# Exploring Mutations in a Minibinder Against a Pseudomonas Protein

The target was a putative metalloprotease from Pseudomonas.

Target sequence, possibly a single domain: MSSVQSLPNGGTWTRPENSLPVLRGTDARERLNARPDEASVLVGGGGSDQLVGARGANTFKYEHFTDSTSNDPDTIFNFNPREDKVDLSGMVKNNKIKIIHIRPRAPAEVGDVQLKHSPFGWSTLDMKVNAQGPNFSIRIDNVKLLADHVKFFS

Starting minibinder sequence: MNKSKSMSEFERDWKEMKELAFKLSDEEAFEALKKFYKKYEKFLKNNPDIESILKMLLKNFKEYLKEIKQ

Predicted structure:
């Protein structure tokens, strides 16, 4: 049986039958905290969000490039590279992107992805998803993000 | 001398500088780090382990900027 729990900020916590629980925000700027000791999916929605991982496998999922842009990116905290994932497969599918190119320099063409690891210890993923408008962008605290940590395709 | 007050000020300002830098361009973040180092230059001379860490960070950031420009 699936269940839905409304959160004070207007978001939801959903327990779909036979799938991971989903913590979903709104289009406002939010801080979403994963529940510890439970695998879950975090979906920030619009606005520049703070998404905070916990013990247990957490999936940070993005369906639309406008939910986290280079102008106002989300920040992910407590990302555990051994069990956590960034899931961009919905976004990639929604924009009909067939080929992904991981590059050291700024994205030039749709499907280009830049992964940077700042000497301050955070990573940035920047991706050109649409020929117009800003790139999709996320910042991830205190981890070197590798392509293996990111799901691009279903 | 009150070393714990100076350490507390350093730690607070370091955290604030990193939080700001997280939202800046890489070049602007490097400039913020250099300004921070200059501001705390005397403190760092009295705390050589911390000084070594920040010197290495400045060096690594300079190399990082070269790498991402390619």
């Amino acid at each position: 049986m699936s269940s839905v729990q409304s959160l004070p900020n207007g978001g939801t916590w959903t327990r779909p039958e036979n799938s991971l629980p989903v913590l979903r925000g709104t289009d406002a700027r939010e801080r979403l905290n994963a529940r510890p000791d439970e695998a879950s999916v975090l979906v920030g929605g619009g606005g520049s969000d703070q998404l905070v991982g916990a013990r247990g496998a957490n999936t940070f999922k993005y369906e639309h490039f406008t939910d986290s842009t280079s102008n106002d990116p989300d920040t992910i905290f407590n990302f555990n590279p051994r069990e956590d994932k960034v899931d961009l497969s919905g976004m990639v599918k929604n924009n009909k992107i067939k080929i992904i190119h991981i590059r050291p320099r700024a994205p030039a063409e749709v499907g280009d992805v830049q992964l940077k690891h700042s000497p301050f210890g955070w990573s940035t993923l920047d991706m050109k998803v649409n020929a117009q408008g800003p790139n999709f962008s996320i910042r991830i605290d205190n981890v070197k993000l590798l392509a293996d940590h990111v799901k691009f395709f279903s | 001398m009150n070393k714990s007050k100076s350490m507390s000020e350093f730690e607070r300002d370091w955290k604030e500088m990193k939080e700001l830098a997280f939202k800046l361009s890489d070049e602007e973040a490097f400039e913020a780090l250099k300004k921070f180092y200059k501001k705390y230059e005397k403190f760092l001379k009295n705390n050589p382990d911390i000084e070594s860490i920040l010197k290495m960070l400045l060096k690594n950031f300079k190399e990082y900027l070269k790498e991402i420009k390619q």

All structures and binding effects here were computed, and only experiments could confirm them.

## 1. Lys18Arg and Asp26Leu

The first variant combined Lys18Arg in helix 1 with Asp26Leu in helix 2, and the calculation strongly disfavored it. In the starting design, binder Lys18 lay against target Phe120, while binder Asp26 formed a salt bridge with target Lys116. The variant had no reliable binding pose. Arginine kept the positive charge, but neutral leucine could not form a salt bridge, a plausible cost, although either mutation could have been responsible.

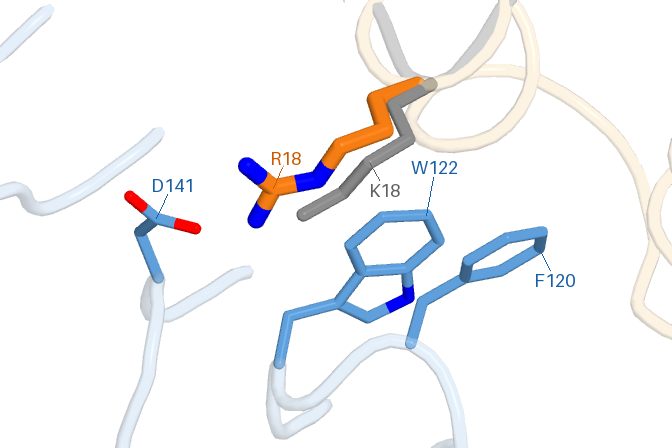
Lys18Arg laid onto the earlier pose near target Phe120, Trp122 and Asp141, with the old side chain gray, the new one orange and target residues blue. Each close-up shows one of several predicted models, with close polar atoms joined by dashes; the text follows the consensus of the predictions, so the two can differ.

## 2. Phe22Tyr and Ala29Pro

Phe22Tyr with Ala29Pro was heavily disfavored relative to the starting design. Binder Phe22 had rested against target Thr75, Trp122 and Arg139, with a backbone hydrogen bond to Arg139, while binder Ala29 only grazed target Phe120. No dependable complex emerged. The added hydroxyl may have fitted poorly, or proline, which lacks a backbone amide hydrogen, may have disturbed helix 2.

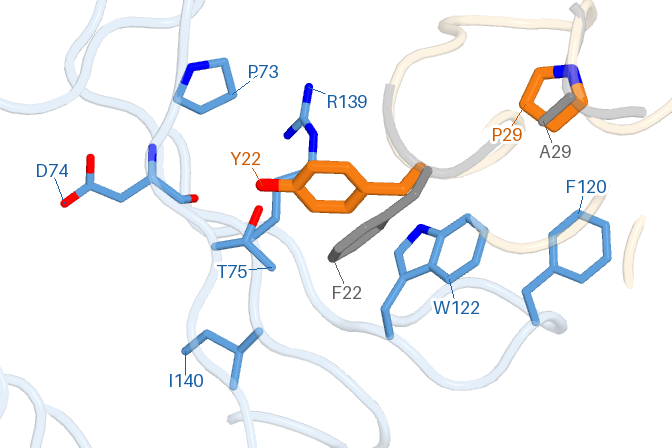
Phe22Tyr and Ala29Pro laid onto the earlier pose, with target residues including Thr75, Phe120, Trp122 and Arg139.

## 3. Ala21Trp and Tyr64Val

Ala21Trp in helix 1 was paired with Tyr64Val in helix 3, a combination the calculation strongly disfavored. Binder Ala21 had sat against target Phe120 and Trp122, and binder Tyr64 had stretched along target Lys116, His117, Ser118 and Pro119. The variant could not be placed with confidence. Tryptophan may have crowded a tight space, while valine probably lacked the reach of the tyrosine ring.

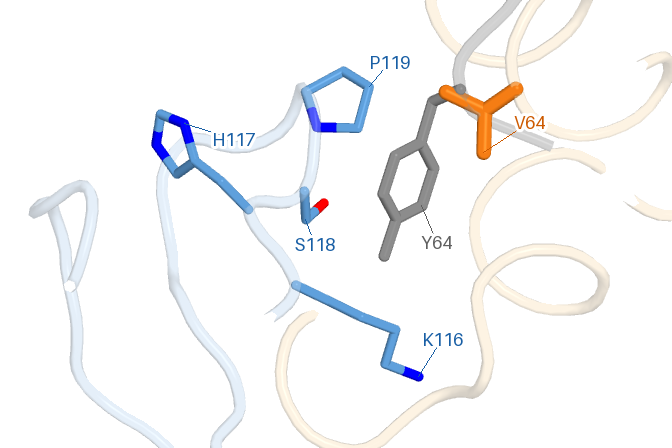
Tyr64Val overlaid on the earlier pose beside target Lys116, His117, Ser118 and Pro119.

## 4. Asp26Glu and Tyr64Met

A variant carrying Asp26Glu and Tyr64Met was disfavored by a wide margin. Both original binder residues had contacted target Lys116, and their replacement left no trustworthy pose. Glutamate preserved the charge but lengthened the side chain, and methionine exchanged a flat ring for a flexible chain. Retaining charge and hydrophobic bulk was apparently insufficient, suggesting that geometry mattered at one or both positions.

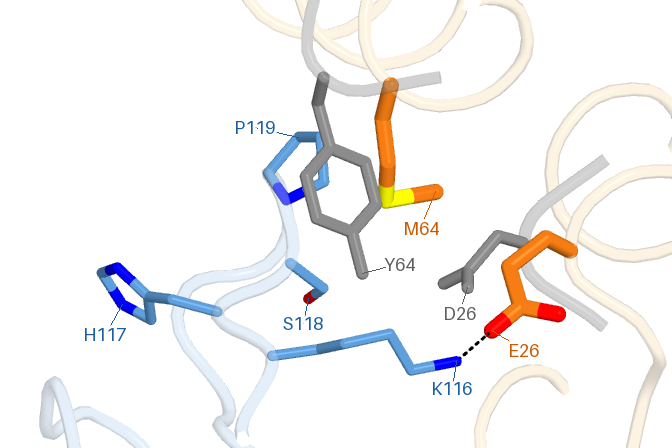
Tyr64Met and Asp26Glu with target Lys116, His117, Ser118 and Pro119.

## 5. Lys18Arg and Phe61Ile

Lys18Arg returned alongside Phe61Ile, and the pair was strongly disfavored. Binder Phe61 in helix 3 had pressed against target Pro119 and Phe120, the latter also touched by binder Lys18. The variant's placement was uncertain. Aromatic rings pack well against proline and phenylalanine, so isoleucine may have been a poor substitute, but arginine had now appeared in two disfavored variants and could also have contributed.

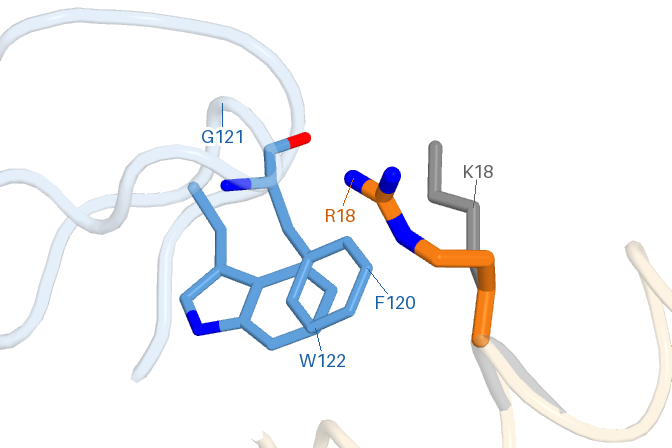
Lys18Arg superimposed on the earlier pose near target Phe120, Gly121 and Trp122.

## 6. Met17Ser and Phe22Asp

Two helix 1 mutations, Met17Ser and Phe22Asp, were together sharply disfavored by the calculation. Binder Met17 had contacted target Phe120, and binder Phe22 had covered the patch around target Trp122. No convincing pose remained. Both replacements were smaller and more polar, probably sacrificing hydrophobic packing. Any attraction between the new aspartate and target Arg139 did not appear to compensate.

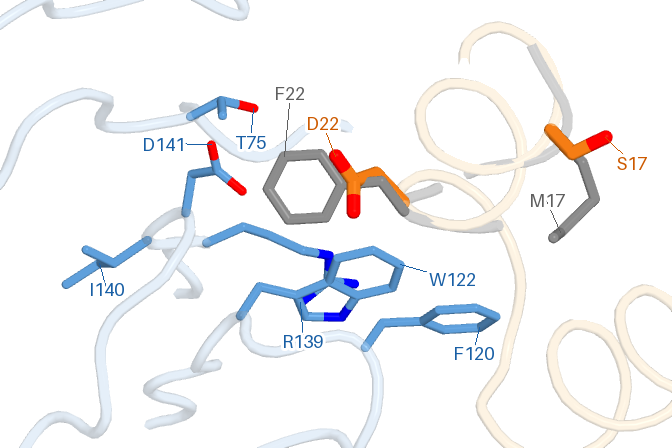
Phe22Asp and Met17Ser laid onto the earlier pose, with target residues including Thr75, Phe120, Trp122 and Arg139.

## 7. Tyr64Asp

Tyr64Asp, made alone, was strongly disfavored. The binder's tyrosine had spanned target Lys116 through Pro119, and with aspartate no reliable complex was predicted. Here the loss could be assigned to one position. A short, charged side chain seemed unable to replace the broad ring, even with a positively charged target residue nearby.

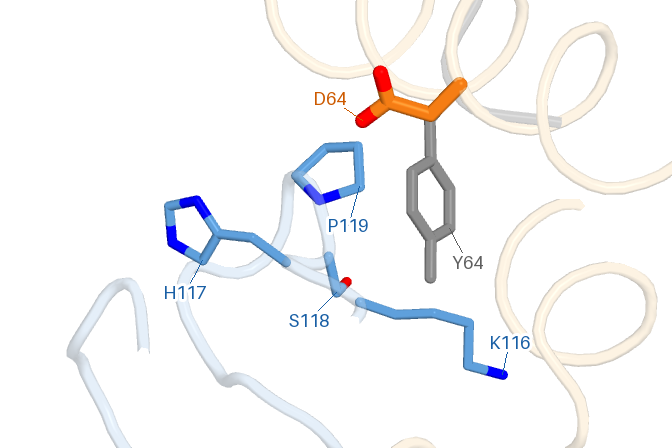
Tyr64Asp overlaid on the earlier pose next to target Lys116, His117, Ser118 and Pro119.

## 8. Leu33Val and Leu57Val

When Leu33Val in helix 2 was combined with Leu57Val in helix 3, the calculation heavily disfavored the result. Both binder leucines had touched target Phe120, with Leu57 also reaching target Pro119. The variant lacked a well-defined pose. Valine is hydrophobic but shorter than leucine and less suited to helices, so the pair may have loosened either the packing around Phe120 or the binder's own fold.

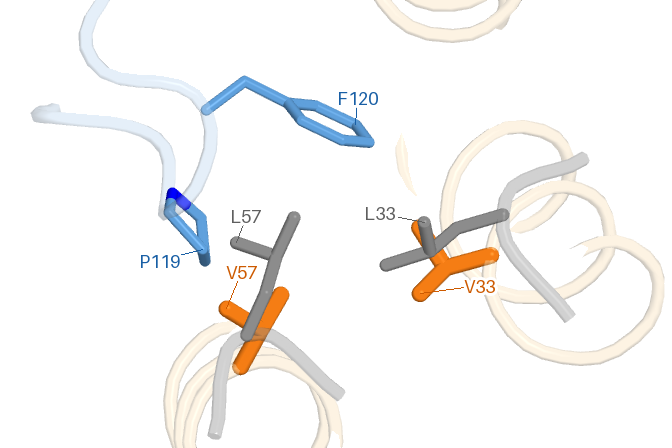
Leu57Val and Leu33Val with target Pro119 and Phe120.

## 9. Tyr64Ser

The single mutation Tyr64Ser was disfavored by a large margin. The binder's contacts along target Lys116 through Pro119 gave way to an uncertain placement. Serine retained a hydroxyl and added no charge, so this result, read alongside Tyr64Asp, pointed to loss of the large ring as the likely shared problem.

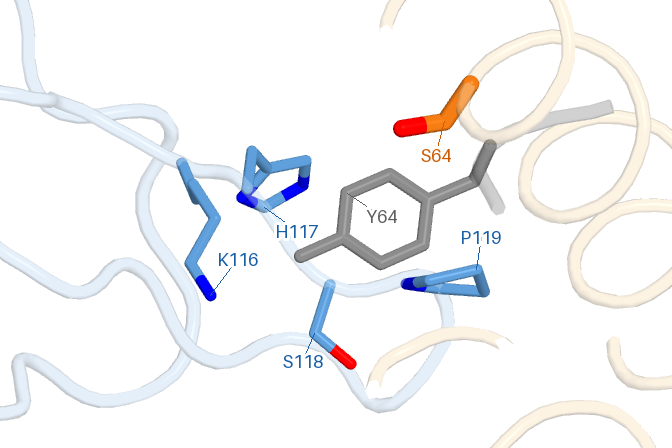
Tyr64Ser beside target Lys116, His117, Ser118 and Pro119.

## 10. Met17Tyr and Asn60Met

Met17Tyr with Asn60Met was strongly disfavored, leaving the starting sequence as the best design so far. Binder Met17 had leaned on target Phe120, whereas binder Asn60 in helix 3 only brushed target Pro119. No credible pose showed what the replacements did. A rigid tyrosine might not have fitted where methionine could bend, but the two mutations could not be judged separately.

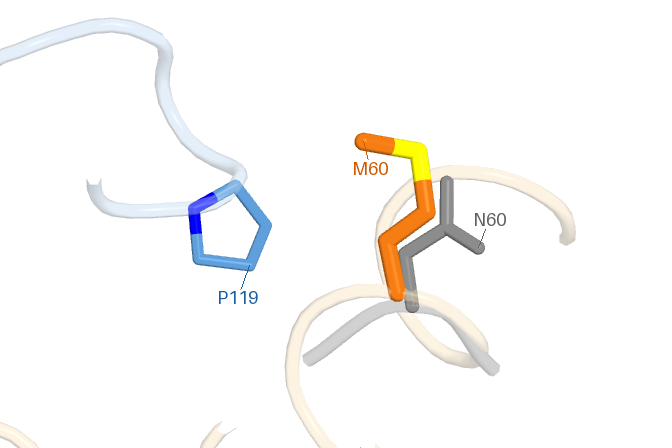
Asn60Met superimposed on the earlier pose near target Pro119.

## 11. Trp14Phe

Trp14Phe in helix 1 was favored by the calculation, and this variant became the best design so far. Binder Trp14 had rested against target Phe120, which the smaller phenylalanine touched only lightly. Meanwhile, binder Lys18 gained a hydrogen bond to the backbone of Phe120. Trimming the ring may have let the neighboring residues settle more comfortably, showing how a predicted gain can accompany less contact at the mutated position.

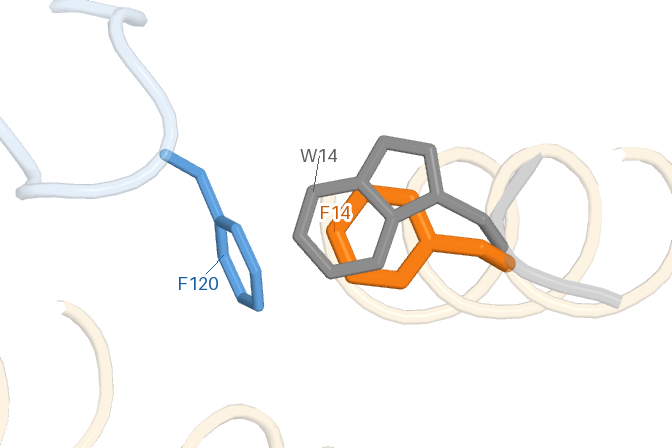
Trp14Phe beside target Phe120.

## 12. Phe22Leu and Phe61Ile

Added to the Trp14Phe design, Phe22Leu and Phe61Ile were strongly disfavored. In that design, binder Phe22 contacted target Phe77 and Asp141 as well as Thr75, Trp122 and Arg139, while binder Phe61 met target Pro119 and Phe120. Without these rings, the binder could not be positioned reliably. Both replacements were hydrophobic, suggesting that aromatic size or shape mattered at one site at least.

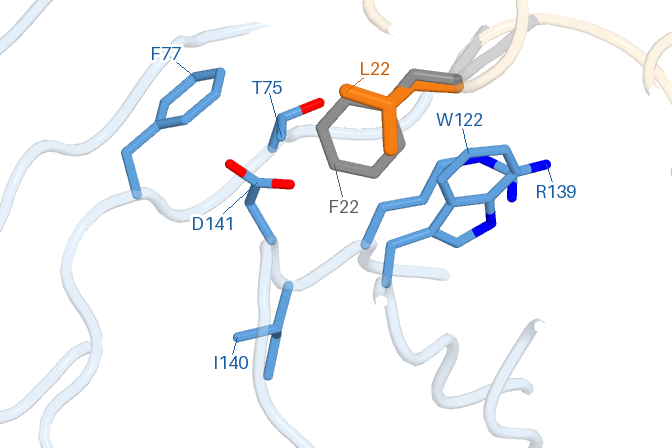
Phe22Leu among target Thr75, Phe77, Trp122, Arg139, Ile140 and Asp141.

## 13. Glu11Lys and Met56Lys

Glu11Lys in helix 1 and Met56Lys in helix 3 were introduced together, and the calculation favored them over the best design so far. Neither position made steady contact with the target before or after, although binder Ile68 gained a backbone hydrogen bond to target Gln114. Contacts at the mutated sites therefore did not explain the result, and an indirect effect of added positive charge was only a possibility. Both mutations were carried forward with Trp14Phe.

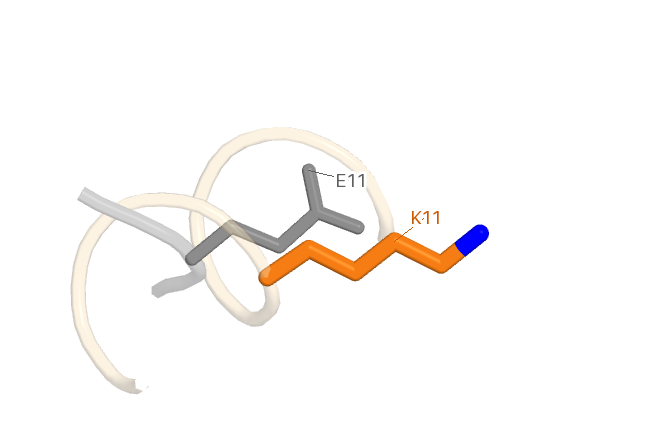
Glu11Lys, with no target residue close enough to be drawn.

## 14. Ala21Val and Lys23Ile

The helix 1 pair Ala21Val and Lys23Ile was heavily disfavored against the updated design. Binder Ala21 had nestled against target Phe120, and binder Lys23 had made only glancing contact with target Arg139. The variant yielded no dependable pose. As with Ala21Trp, extra bulk at position 21 may have interfered with packing, though the accompanying mutation again prevented a firm conclusion.

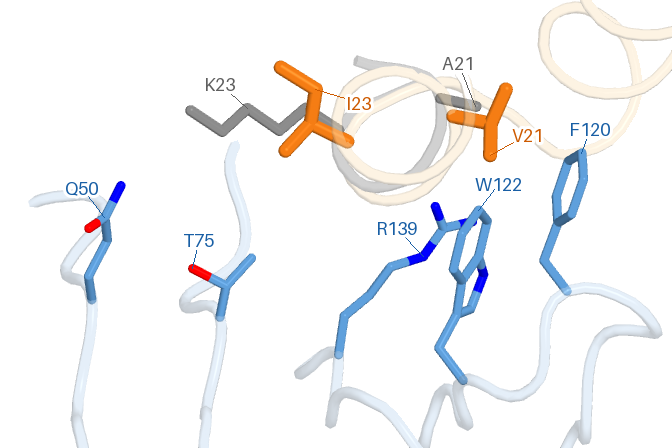
Ala21Val and Lys23Ile laid onto the earlier pose near target Gln50, Thr75, Phe120, Trp122 and Arg139.

## 15. Ala21Ile and Leu33Gln

Combining Ala21Ile with Leu33Gln gave a variant that was strongly disfavored by the calculation. Binder Ile21 contacted target Trp122 in addition to Phe120, and binder Gln33 still touched Phe120 as leucine had. However, binder Met17 lost its packing against Phe120, and binder Lys18 lost its hydrogen bond to that residue's backbone. Isoleucine may have displaced its neighbors, or polar glutamine may have suited the hydrophobic surroundings poorly. Neither mutation was kept.

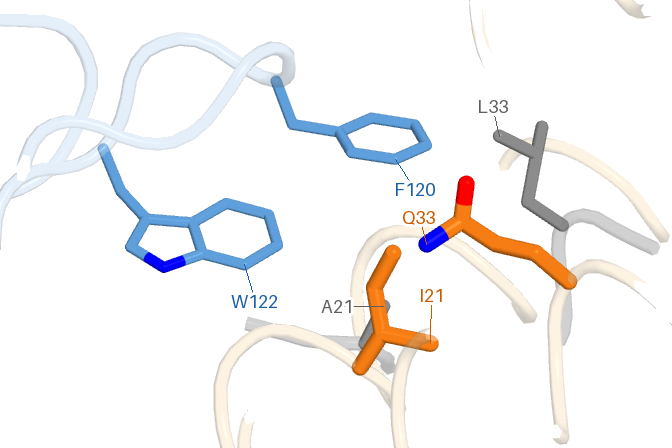
Ala21Ile and Leu33Gln with target Phe120 and Trp122.

## 16. Lys23Tyr and Lys69Asn

Lys23Tyr and Lys69Asn were favored as a pair, and both joined the best design so far. Where binder Lys23 had merely skimmed target Arg139, tyrosine formed a hydrogen bond to target Gln50 and lay against target Thr75. Binder position 69, in helix 3, had no steady target contact with either side chain. Tyrosine's combination of a packing surface and a polar tip offered the likelier explanation, although it was never tested alone.

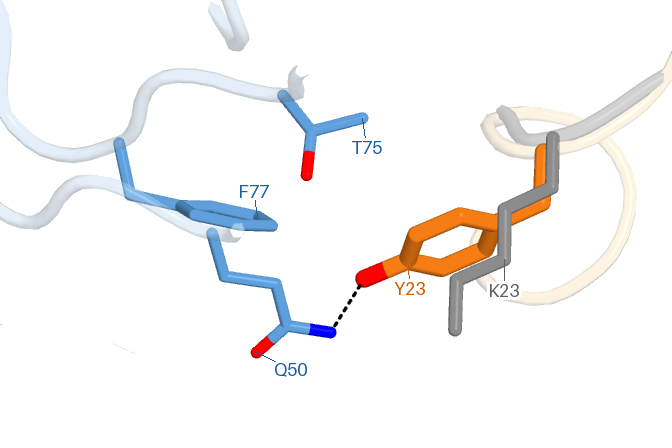
Lys23Tyr near target Gln50, Thr75 and Phe77.

## 17. Tyr23Asn and Leu24Glu

Tyr23Asn was paired with Leu24Glu in the adjoining loop, and the calculation disfavored the variant. Binder Tyr23's contacts with target Gln50 and Thr75 disappeared, as did binder Leu24's backbone hydrogen bond to target Arg139. Neither replacement engaged the target steadily. Binder Ala21 regained contact with target Phe120, but binder Phe22 lost target Phe77, Ile140 and Asp141. Asparagine's shorter reach or a shift in the loop may have loosened this edge of the interface.

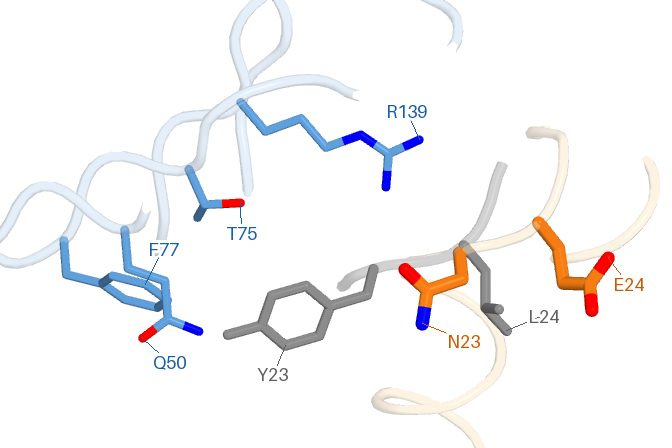
Tyr23Asn and Leu24Glu with target Gln50, Thr75, Phe77 and Arg139.

## The resulting design

Variant 16 was the best overall, and the calculation strongly favored it over the start. It carried Glu11Lys, Trp14Phe, Lys23Tyr, Met56Lys and Lys69Asn, and its interface was predicted with confidence.

Final sequence: MNKSKSMSEFKRDFKEMKELAFYLSDEEAFEALKKFYKKYEKFLKNNPDIESILKKLLKNFKEYLKEINQ

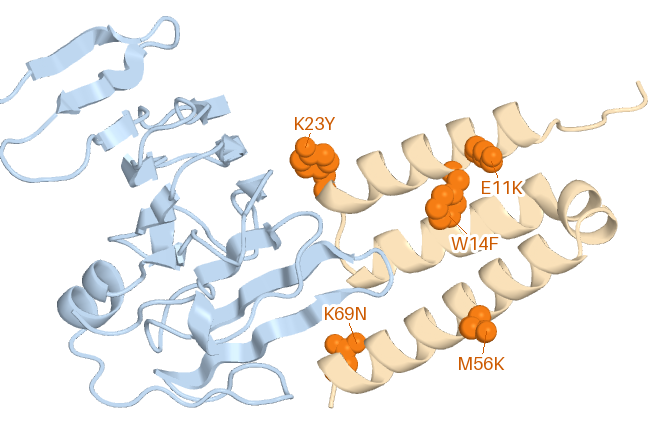
The whole final complex, with the target pale blue, the binder pale orange and side chains that differ from the start as orange spheres.

## What this target wants from a binder

The predictions favored a largely hydrophobic cradle for the target loop bearing Pro119 and Phe120. Binder Phe14, Met17, Leu33, Leu57 and Phe61 surrounded Phe120, binder Lys18 hydrogen-bonded to its backbone, and binder Asn60 met Pro119. At position 14, phenylalanine was preferred to tryptophan.

Beyond that loop, the favored design placed aromatic rings against the target's strands. Binder Tyr64 covered target Lys116 through Pro119, binder Phe22 occupied the patch around target Thr75, Phe77, Trp122 and Arg139, and binder Tyr23 reached target Gln50. Acidic binder Asp26 formed salt bridges with target Lys116 and Arg139. Backbone hydrogen bonds linked binder Phe22 and Leu24 to target Arg139, and binder Ile68 to target Gln114.

The clearest change to avoid, according to the predictions, was a small polar residue at binder position 64. Enlarging Ala21, replacing Phe22 or Phe61, shortening Leu33 and Leu57, and altering Met17, Lys18 or Asp26 also appeared only in disfavored variants, though always as part of a pair. Overall, the calculation favored preserving the close fit around target Phe120 and the flanking aromatic contacts while adding interactions at the edge of the interface.